Tuning a nanobody against a SUI1 domain-containing protein

The surface this nanobody covered on its target, a SUI1 domain-containing protein from Pseudobdellovibrionaceae, was mostly helical. An N-terminal helix ran from a polar stretch into a hydrophobic one, and nearby lay a patch of aromatic and aliphatic side chains edged with charged ones. All structures and outcomes here were computed, and none was tested experimentally.

Target sequence: MSGDNERKAFEAQQMLLIAEKKFVIVFRIEKNGRGGKTVTILDQLPAYDPFLKELTKELKAKCGVGGMHFIENGRGCIEIQGDKRDAIKKILDVKTIKYKGA

Starting nanobody: EVQLVESGGRLVRTGGSLRLSCAASGFTFSSYVMGWFRQAPGKEREVVAAIYPGDGSKTHASFVKGRFTISRDNAKNTVYLQMNSLKPEDTAVYYCAALSSILTSSGQIEVYWGQGTQVTVSS

A model of the two together, with the target as the first chain:
């Protein structure tokens, strides 16, 4: 009752952040622990699963690689195989989505 | 043309009640998350309540604590906020919003805002 209501209020706020582009994606490069492969991390996205899913799908398709998304600590995160920062930044620029970091 | 027109905001005493209305036009009302948001001077706009399409599930921010109830009348394309037990900290401009529940072709969420209605709660 109370917890479910609060979660949906949080979700509506996340939808608003997306609609108004009031967030800044933080880029990182990491070595994935499984096999040590390089991944591009997009961090600090709004925590709304449909948005993360569609953005991940577009990034995977346009970069030609695998990837995944998850929500952690109320923040969205996307992992894309390889170092695809330059390609992803171009996609985000077209979408007028702000970003920072390496 | 999409329009959201709020009404019902006024000055009331602590403990009083108000009912806000938001008349919507220019879009398929039943496919949007309808919500009430508020913004007090010097503060960020925050969600007060929302009502989802489909199952019509409702949510209210934790600070509401059972005092406010969102509802919708699809026949009138109108969303309401019943506000009871009002407190001075509820003083704000209250905005009606419609957020698309389905992402656009570009993967974005559309939002439409009303112009707001002022609610002032005196001590």
């Amino acid at each position: 009752m109370s917890g479910d209501n609060e979660r949906k209020a949080f979700e509506a706020q996340q939808m608003l952040l997306i609609a108004e582009k009031k967030f800044v994606i933080v880029f990182r490069i990491e070595k994935n622990g499984r096999g040590g492969k390089t991944v591009t991390i997009l961090d600090q996205l709004p925590a709304y699963d449909p948005f993360l899913k569609e953005l991940t799908k577009e990034l995977k398709a346009k970069c030609g690689v695998g990837g995944m998304h998850f929500i952690e600590n109320g923040r969205g995160c996307i992992e894309i195989q390889g170092d695809k920062r330059d390609a992803i930044k171009k996609i985000l620029d077209v979408k007028t989505i702000k970003y920072k970091g390496a | 043309e999409v329009q959201l027109v709020e009404s019902g905001g006024r000055l009331v005493r602590t403990g009083g009640s108000l009912r806000l209305s938001c008349a919507a036009s220019g879009f398929t009302f039943s496919s949007y998350v309808m919500g009430w948001f508020r913004q007090a001077p010097g503060k960020e706009r925050e969600v007060v309540a929302a009502i989802y399409p489909g199952d019509g599930s409702k949510t209210h921010a934790s600070f509401v604590k059972g005092r406010f109830t969102i509802s919708r009348d699809n026949a009138k394309n109108t969303v309401y906020l019943q506000m009871n037990s009002l407190k001075p900290e509820d003083t704000a401009v209250y905005y009606c919003a419609a957020l698309s529940s389905i992402l656009t072709s570009s993967g974005q969420i559309e939002v439409y805002w009303g112009q707001g209605t002022q609610v002032t709660v005196s001590s």

In the starting model, the binder's CDR2 and adjoining His60 hydrogen bonded to target Asn5, Lys8 and Glu11. CDR3 and the framework residues Phe37 and Trp113 covered the helix from target Met15 to Glu20, and CDR3 also reached target Tyr48, Pro50, Glu54 and Lys95. In each round, a script made swaps in the best design so far, called the reference, and the result was compared with it.

In round 1, carrying Ser100Met + Ser101Glu in CDR3, the binder formed a weaker predicted interaction than the reference. Methionine only grazed target Met15, as the serine had. Position 101, previously brushing target Met15 and Tyr48, gained a backbone hydrogen bond to Tyr48. These contacts did not explain the decline, and both swaps were dropped.

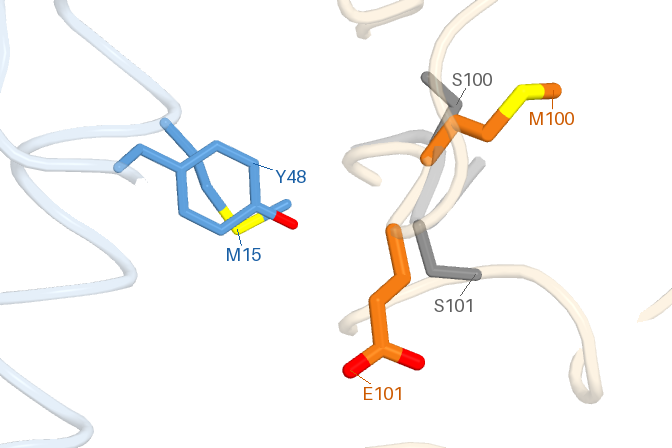
Ser100Met + Ser101Glu near target Met15 and Tyr48, with old side chains gray, new ones orange and target residues blue. In every panel, a dashed line is a polar contact in that particular model; a bond that most other predictions lack is treated as absent in the text.

Round 2 placed Leu103Val + Ile109Tyr in CDR3, which seemed highly unfavorable to predicted binding. Leu103 had rested on target Pro50 and Glu54, and Ile109 among target Met15, Ile18, Ala19 and Tyr48. The variant could not be placed reliably on the target and was discarded. Tyrosine may have been too bulky for that hydrophobic site, or valine too short for its own.

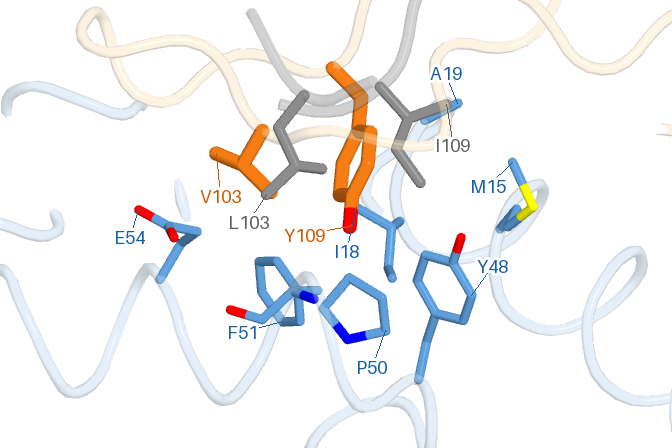
Leu103Val + Ile109Tyr with target Met15, Ile18, Ala19, Tyr48, Pro50 and Glu54.

When the binder took on Lys58Thr + Gly107Leu in round 3, the result was an improvement in predicted binding. Gly107 in CDR3 had hardly reached target Phe51, whereas leucine lay against target Phe51, Glu54, Leu55 and Lys95. Binder Leu103 also gained contact with Phe51, although Ser106 lost its backbone hydrogen bond to Lys95. Position 58 in CDR2 stayed at the fringe, near target Asn5. Burying more nonpolar surface probably helped, but this round could not separate the swaps. Both went into the new reference.

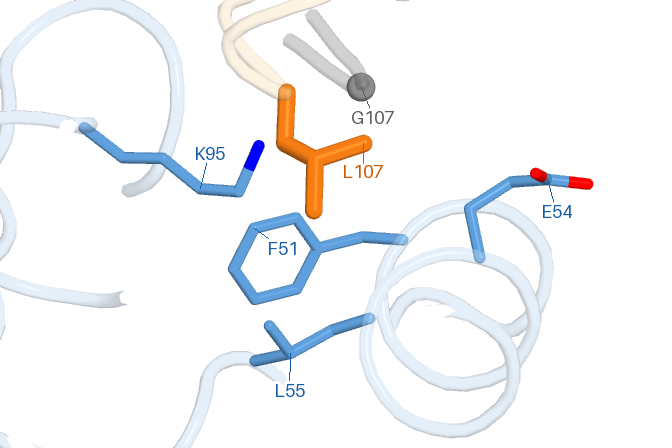
Gly107Leu with target Phe51, Glu54, Leu55 and Lys95.

With Thr58Gln + Ile109Leu in round 4, the modelled interaction roughly matched that of the reference. Glutamine skimmed target Asn5 as threonine had, and leucine kept isoleucine's contacts with target Met15, Ile18, Ala19 and Tyr48. That site apparently accepted either branching pattern in an aliphatic side chain of this size. The reference was unchanged.

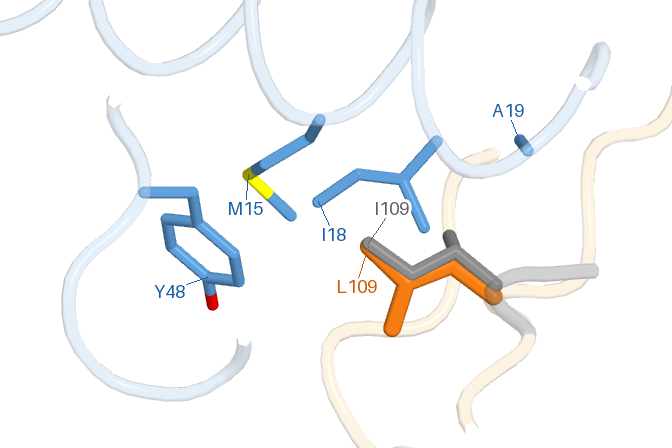
Ile109Leu with target Met15, Ile18, Ala19 and Tyr48.

Ser57Asp, placed in CDR2 in round 5, seemed inconsequential for predicted binding. Serine had hydrogen bonded to target Lys8, while aspartate made no lasting contact with the target despite its complementary charge. The bond was probably worth little, as is common where water competes for a flexible lysine. Serine was kept.

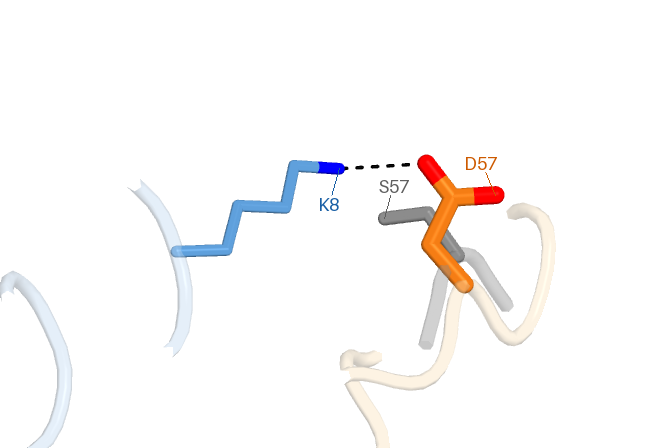
Ser57Asp with target Lys8.

Giving the binder Val111Leu in round 6 brought an improvement in computed binding. This CDR3 valine had contacted only target Ala19, but leucine, one carbon longer, spanned target Leu16, Ala19 and Glu20. Framework Trp113 lost its packing against Leu16, so the broader coverage of the helix by leucine presumably outweighed that loss. This design became the reference.

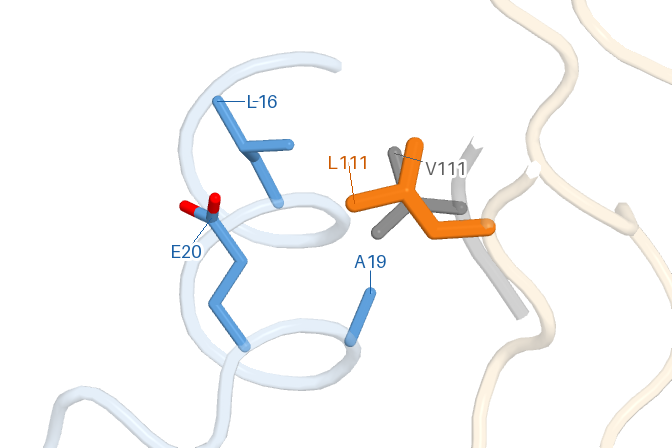
Val111Leu with target Leu16, Ala19 and Glu20.

Carrying Leu103Trp + Leu107Phe in round 7, the binder had a far weaker predicted interaction than the reference. Phenylalanine met the same target residues as Leu107, while tryptophan kept target Phe51 and Glu54 but lost Pro50. Binder Trp113 regained target Leu16, but in CDR2, Tyr52 lost its packing on target Glu11 and its bond to the Ala12 backbone, and Ser57 came off target Lys8. The larger rings may have shifted the whole nanobody. Neither was retained.

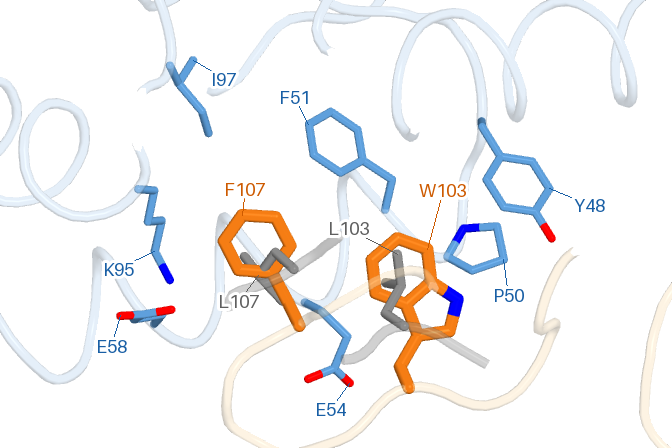
Leu103Trp + Leu107Phe with target Pro50, Phe51, Glu54, Lys95 and their neighbors.

In round 8, Ser57Glu appeared unfavorable to modelled binding. Glutamate lay against target Lys8, as serine did in this reference, without forming a salt bridge. Binder Val33 lost target Met15, and Tyr52 again lost its Glu11 packing and Ala12 bond on the target, although Trp113 regained target Leu16. The longer side chain may have disturbed the seating of nearby loops, and the swap was dropped.

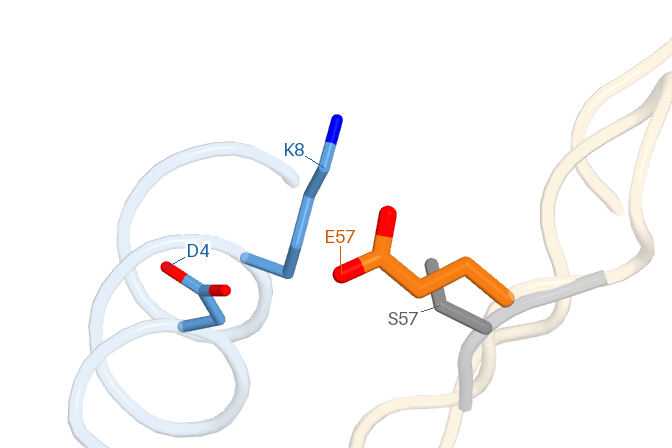
Ser57Glu with target Asp4 and Lys8.

Once the binder took on Gln108Phe + Ile109Ala in round 9, the predicted result was a large loss of binding. In CDR3, Gln108 had leaned on target Lys21, and Ile109 had occupied the site around target Met15 and Tyr48. No trustworthy bound arrangement emerged, and the reference stood. Alanine would plausibly leave that site underfilled, but the phenylalanine could also have been responsible.

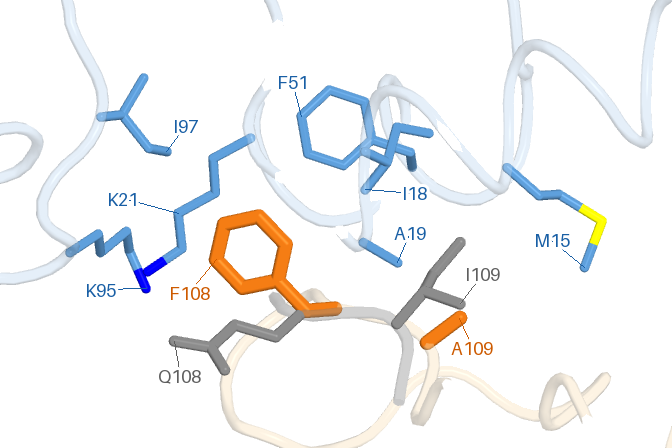
Gln108Phe + Ile109Ala with target Met15, Ile18, Ala19, Lys21 and their neighbors.

With Thr58Lys + Leu107Gly in round 10, the computed interaction was far weaker than that of the reference. These swaps undid round 3. Glycine gave up leucine's packing and only brushed target Phe51, binder Leu103 lost that ring too, and Ser57 lost target Lys8. Lys58 remained peripheral. The backbone bond from binder Ser106 to target Lys95 returned but evidently did not compensate, so the reversal was discarded.

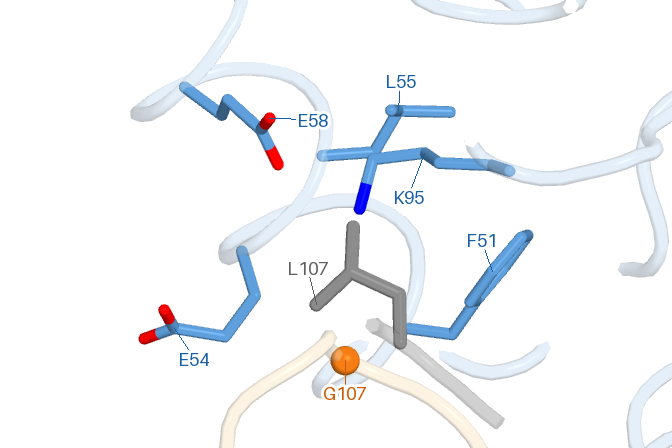
Leu107Gly with target Phe51, Glu54, Leu55, Glu58 and Lys95.

Leu103Ile + Gln108Phe, placed in the reference in round 11, seemed strongly unfavorable to predicted binding. Isoleucine kept leucine's partners and added target Tyr48. Phenylalanine lost glutamine's contact with target Lys21 and found no stable replacement, while binder Tyr52 lost its packing on target Glu11. Both designs containing Gln108Phe had now fared badly, which cast suspicion on it, though it was not tested alone. Neither swap was kept.

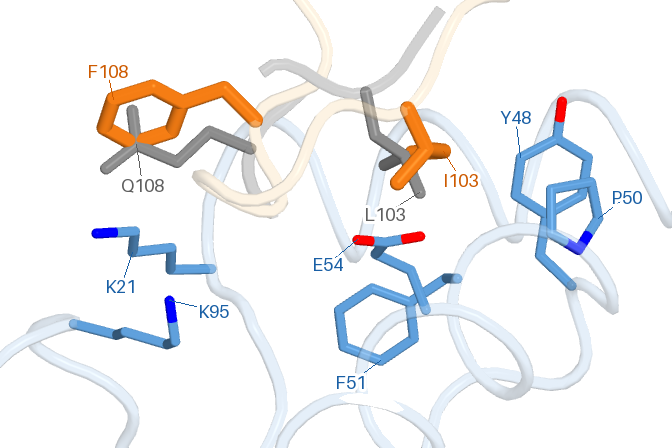
Leu103Ile + Gln108Phe with target Lys21, Tyr48, Pro50, Phe51 and Glu54.

When the binder received Leu107Gly alone in round 12, the result was a loss of predicted binding. As in round 10, the packing of binder positions 103 and 107 around target Phe51 fell away and the Ser106 bond returned. This isolated a contribution from Leu107, which stayed. The loss was smaller than with Thr58Lys included, hinting that Thr58 also helped, although its marginal contacts did not show how.

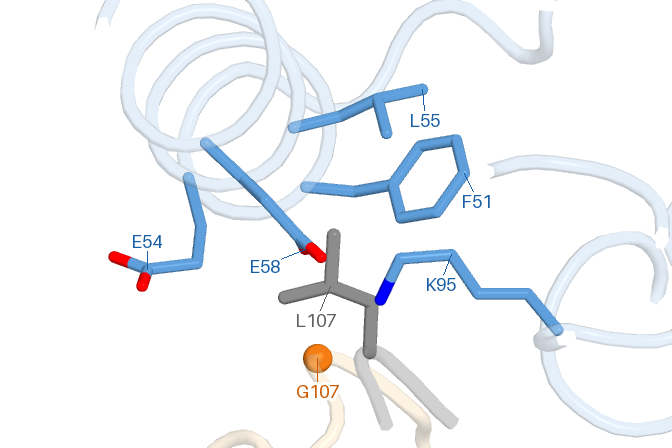
Leu107Gly beside target Phe51, Glu54, Leu55, Glu58 and Lys95.

Carrying Tyr52Gly + Thr58Lys in round 13, the binder formed a far weaker modelled interaction than the reference. Tyr52 had lain against target Lys8 and Glu11, hydrogen bonding to Glu11 and to the backbone of Lys8 and Ala12. Glycine kept none of this. Binder Thr59 and His60 also lost their bonds to target Asn5, while Trp113 regained target Leu16. Removing the ring was a likely cause, but Lys58 may have shared the blame. Both swaps were dropped.

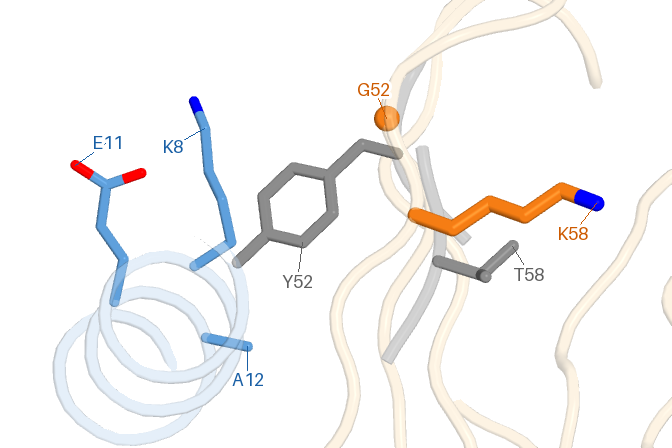
Tyr52Gly + Thr58Lys with target Lys8, Glu11 and Ala12.

In round 14, Leu107Phe + Gln108Glu appeared unfavorable to computed binding. Phenylalanine kept leucine's partners and added target Glu58, and glutamate stayed against target Lys21 while gaining a salt bridge to it. The contacts alone therefore did not explain the result. The ring may have fitted less comfortably, or the salt bridge may not have repaid the cost of stripping water from the charges. The reference was retained.

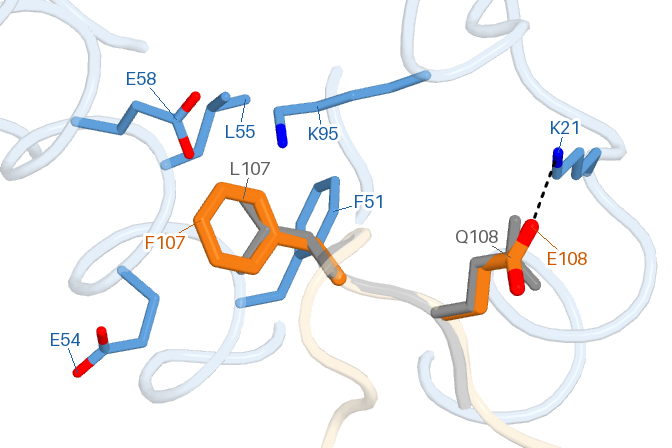
Leu107Phe + Gln108Glu with target Lys21, Phe51, Glu54, Leu55, Glu58 and Lys95.

Giving the binder Tyr52Arg in round 15 produced essentially no change in predicted binding. Arginine replaced tyrosine's packing and hydrogen bonds with a salt bridge to target Glu11. As in round 13, the bonds to target Asn5 disappeared and binder Trp113 regained target Leu16, so those shifts need not be damaging overall. The charge pair may have made up for what was lost, something glycine could not do. Tyrosine stayed.

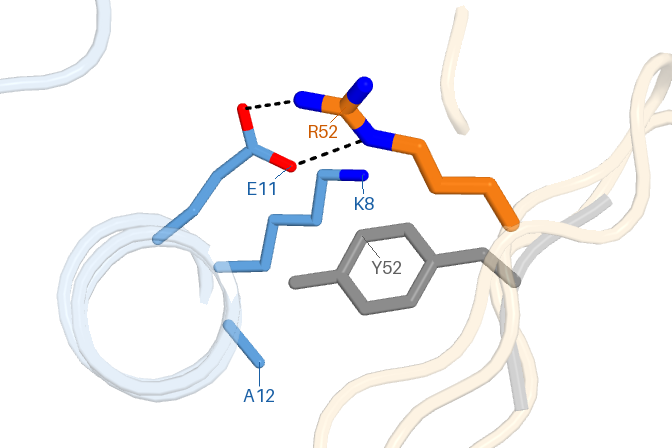
Tyr52Arg with target Lys8, Glu11 and Ala12.

With Leu99Met in CDR3 in round 16, the predicted interaction was about equal to that of the reference. Methionine covered target Met15 and Leu16 as leucine had, although binder Val33 lost contact with Met15. A flexible hydrophobic side chain of similar size apparently served just as well, and the swap was not adopted.

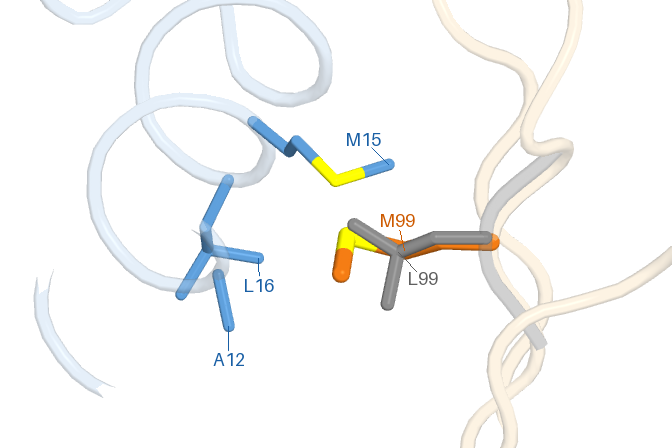
Leu99Met with target Ala12, Met15 and Leu16.

The best design overall was the one from round 6, carrying Lys58Thr + Gly107Leu + Val111Leu. It was predicted to bind far better than the starting nanobody, and its interface was modelled with confidence.

Final nanobody: EVQLVESGGRLVRTGGSLRLSCAASGFTFSSYVMGWFRQAPGKEREVVAAIYPGDGSTTHASFVKGRFTISRDNAKNTVYLQMNSLKPEDTAVYYCAALSSILTSSLQIELYWGQGTQVTVSS

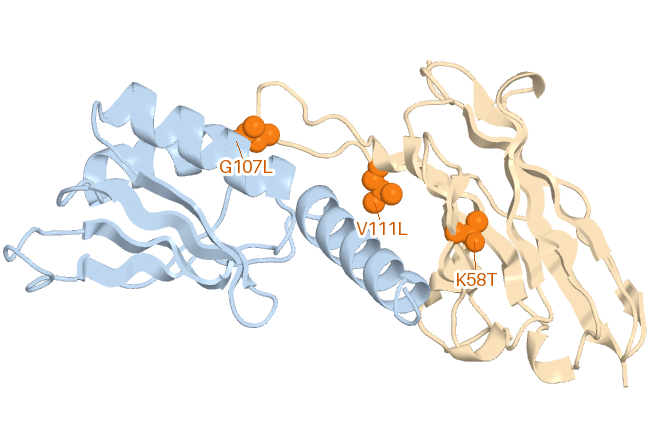
The final complex, with the target pale blue, the binder pale orange and the side chains of Lys58Thr + Gly107Leu + Val111Leu as orange spheres.

Against this target, the predictions favored medium-sized aliphatic side chains along the binder's CDR3. The clearest cases were leucine at 107, over target Phe51 and Leu55, and leucine at 111, across target Leu16, Ala19 and Glu20. Alongside these, the interface used leucine at 103 on target Pro50 and Phe51, isoleucine or leucine at 109 between the target's first helix and Tyr48, and leucine or methionine at 99 on target Met15 and Leu16. Among the binder's polar positions, the predictions favored a residue at 52 able to engage target Glu11, either tyrosine or arginine, a short side chain at 57, glutamine at 108 beside target Lys21 and, more tentatively, threonine or glutamine over lysine at 58.

The predictions argued directly against glycine at binder position 107 and glutamate at 57. From paired swaps only, they also cautioned against aromatic rings at 103, 107, 108 and 109, against cutting back the side chains at 52 or 109, and against lengthening both serines at 100 and 101. Extra bulk or an added polar bond did not reliably improve predicted binding, and the target's hydrophobic patches appeared best served by side chains about the size of leucine.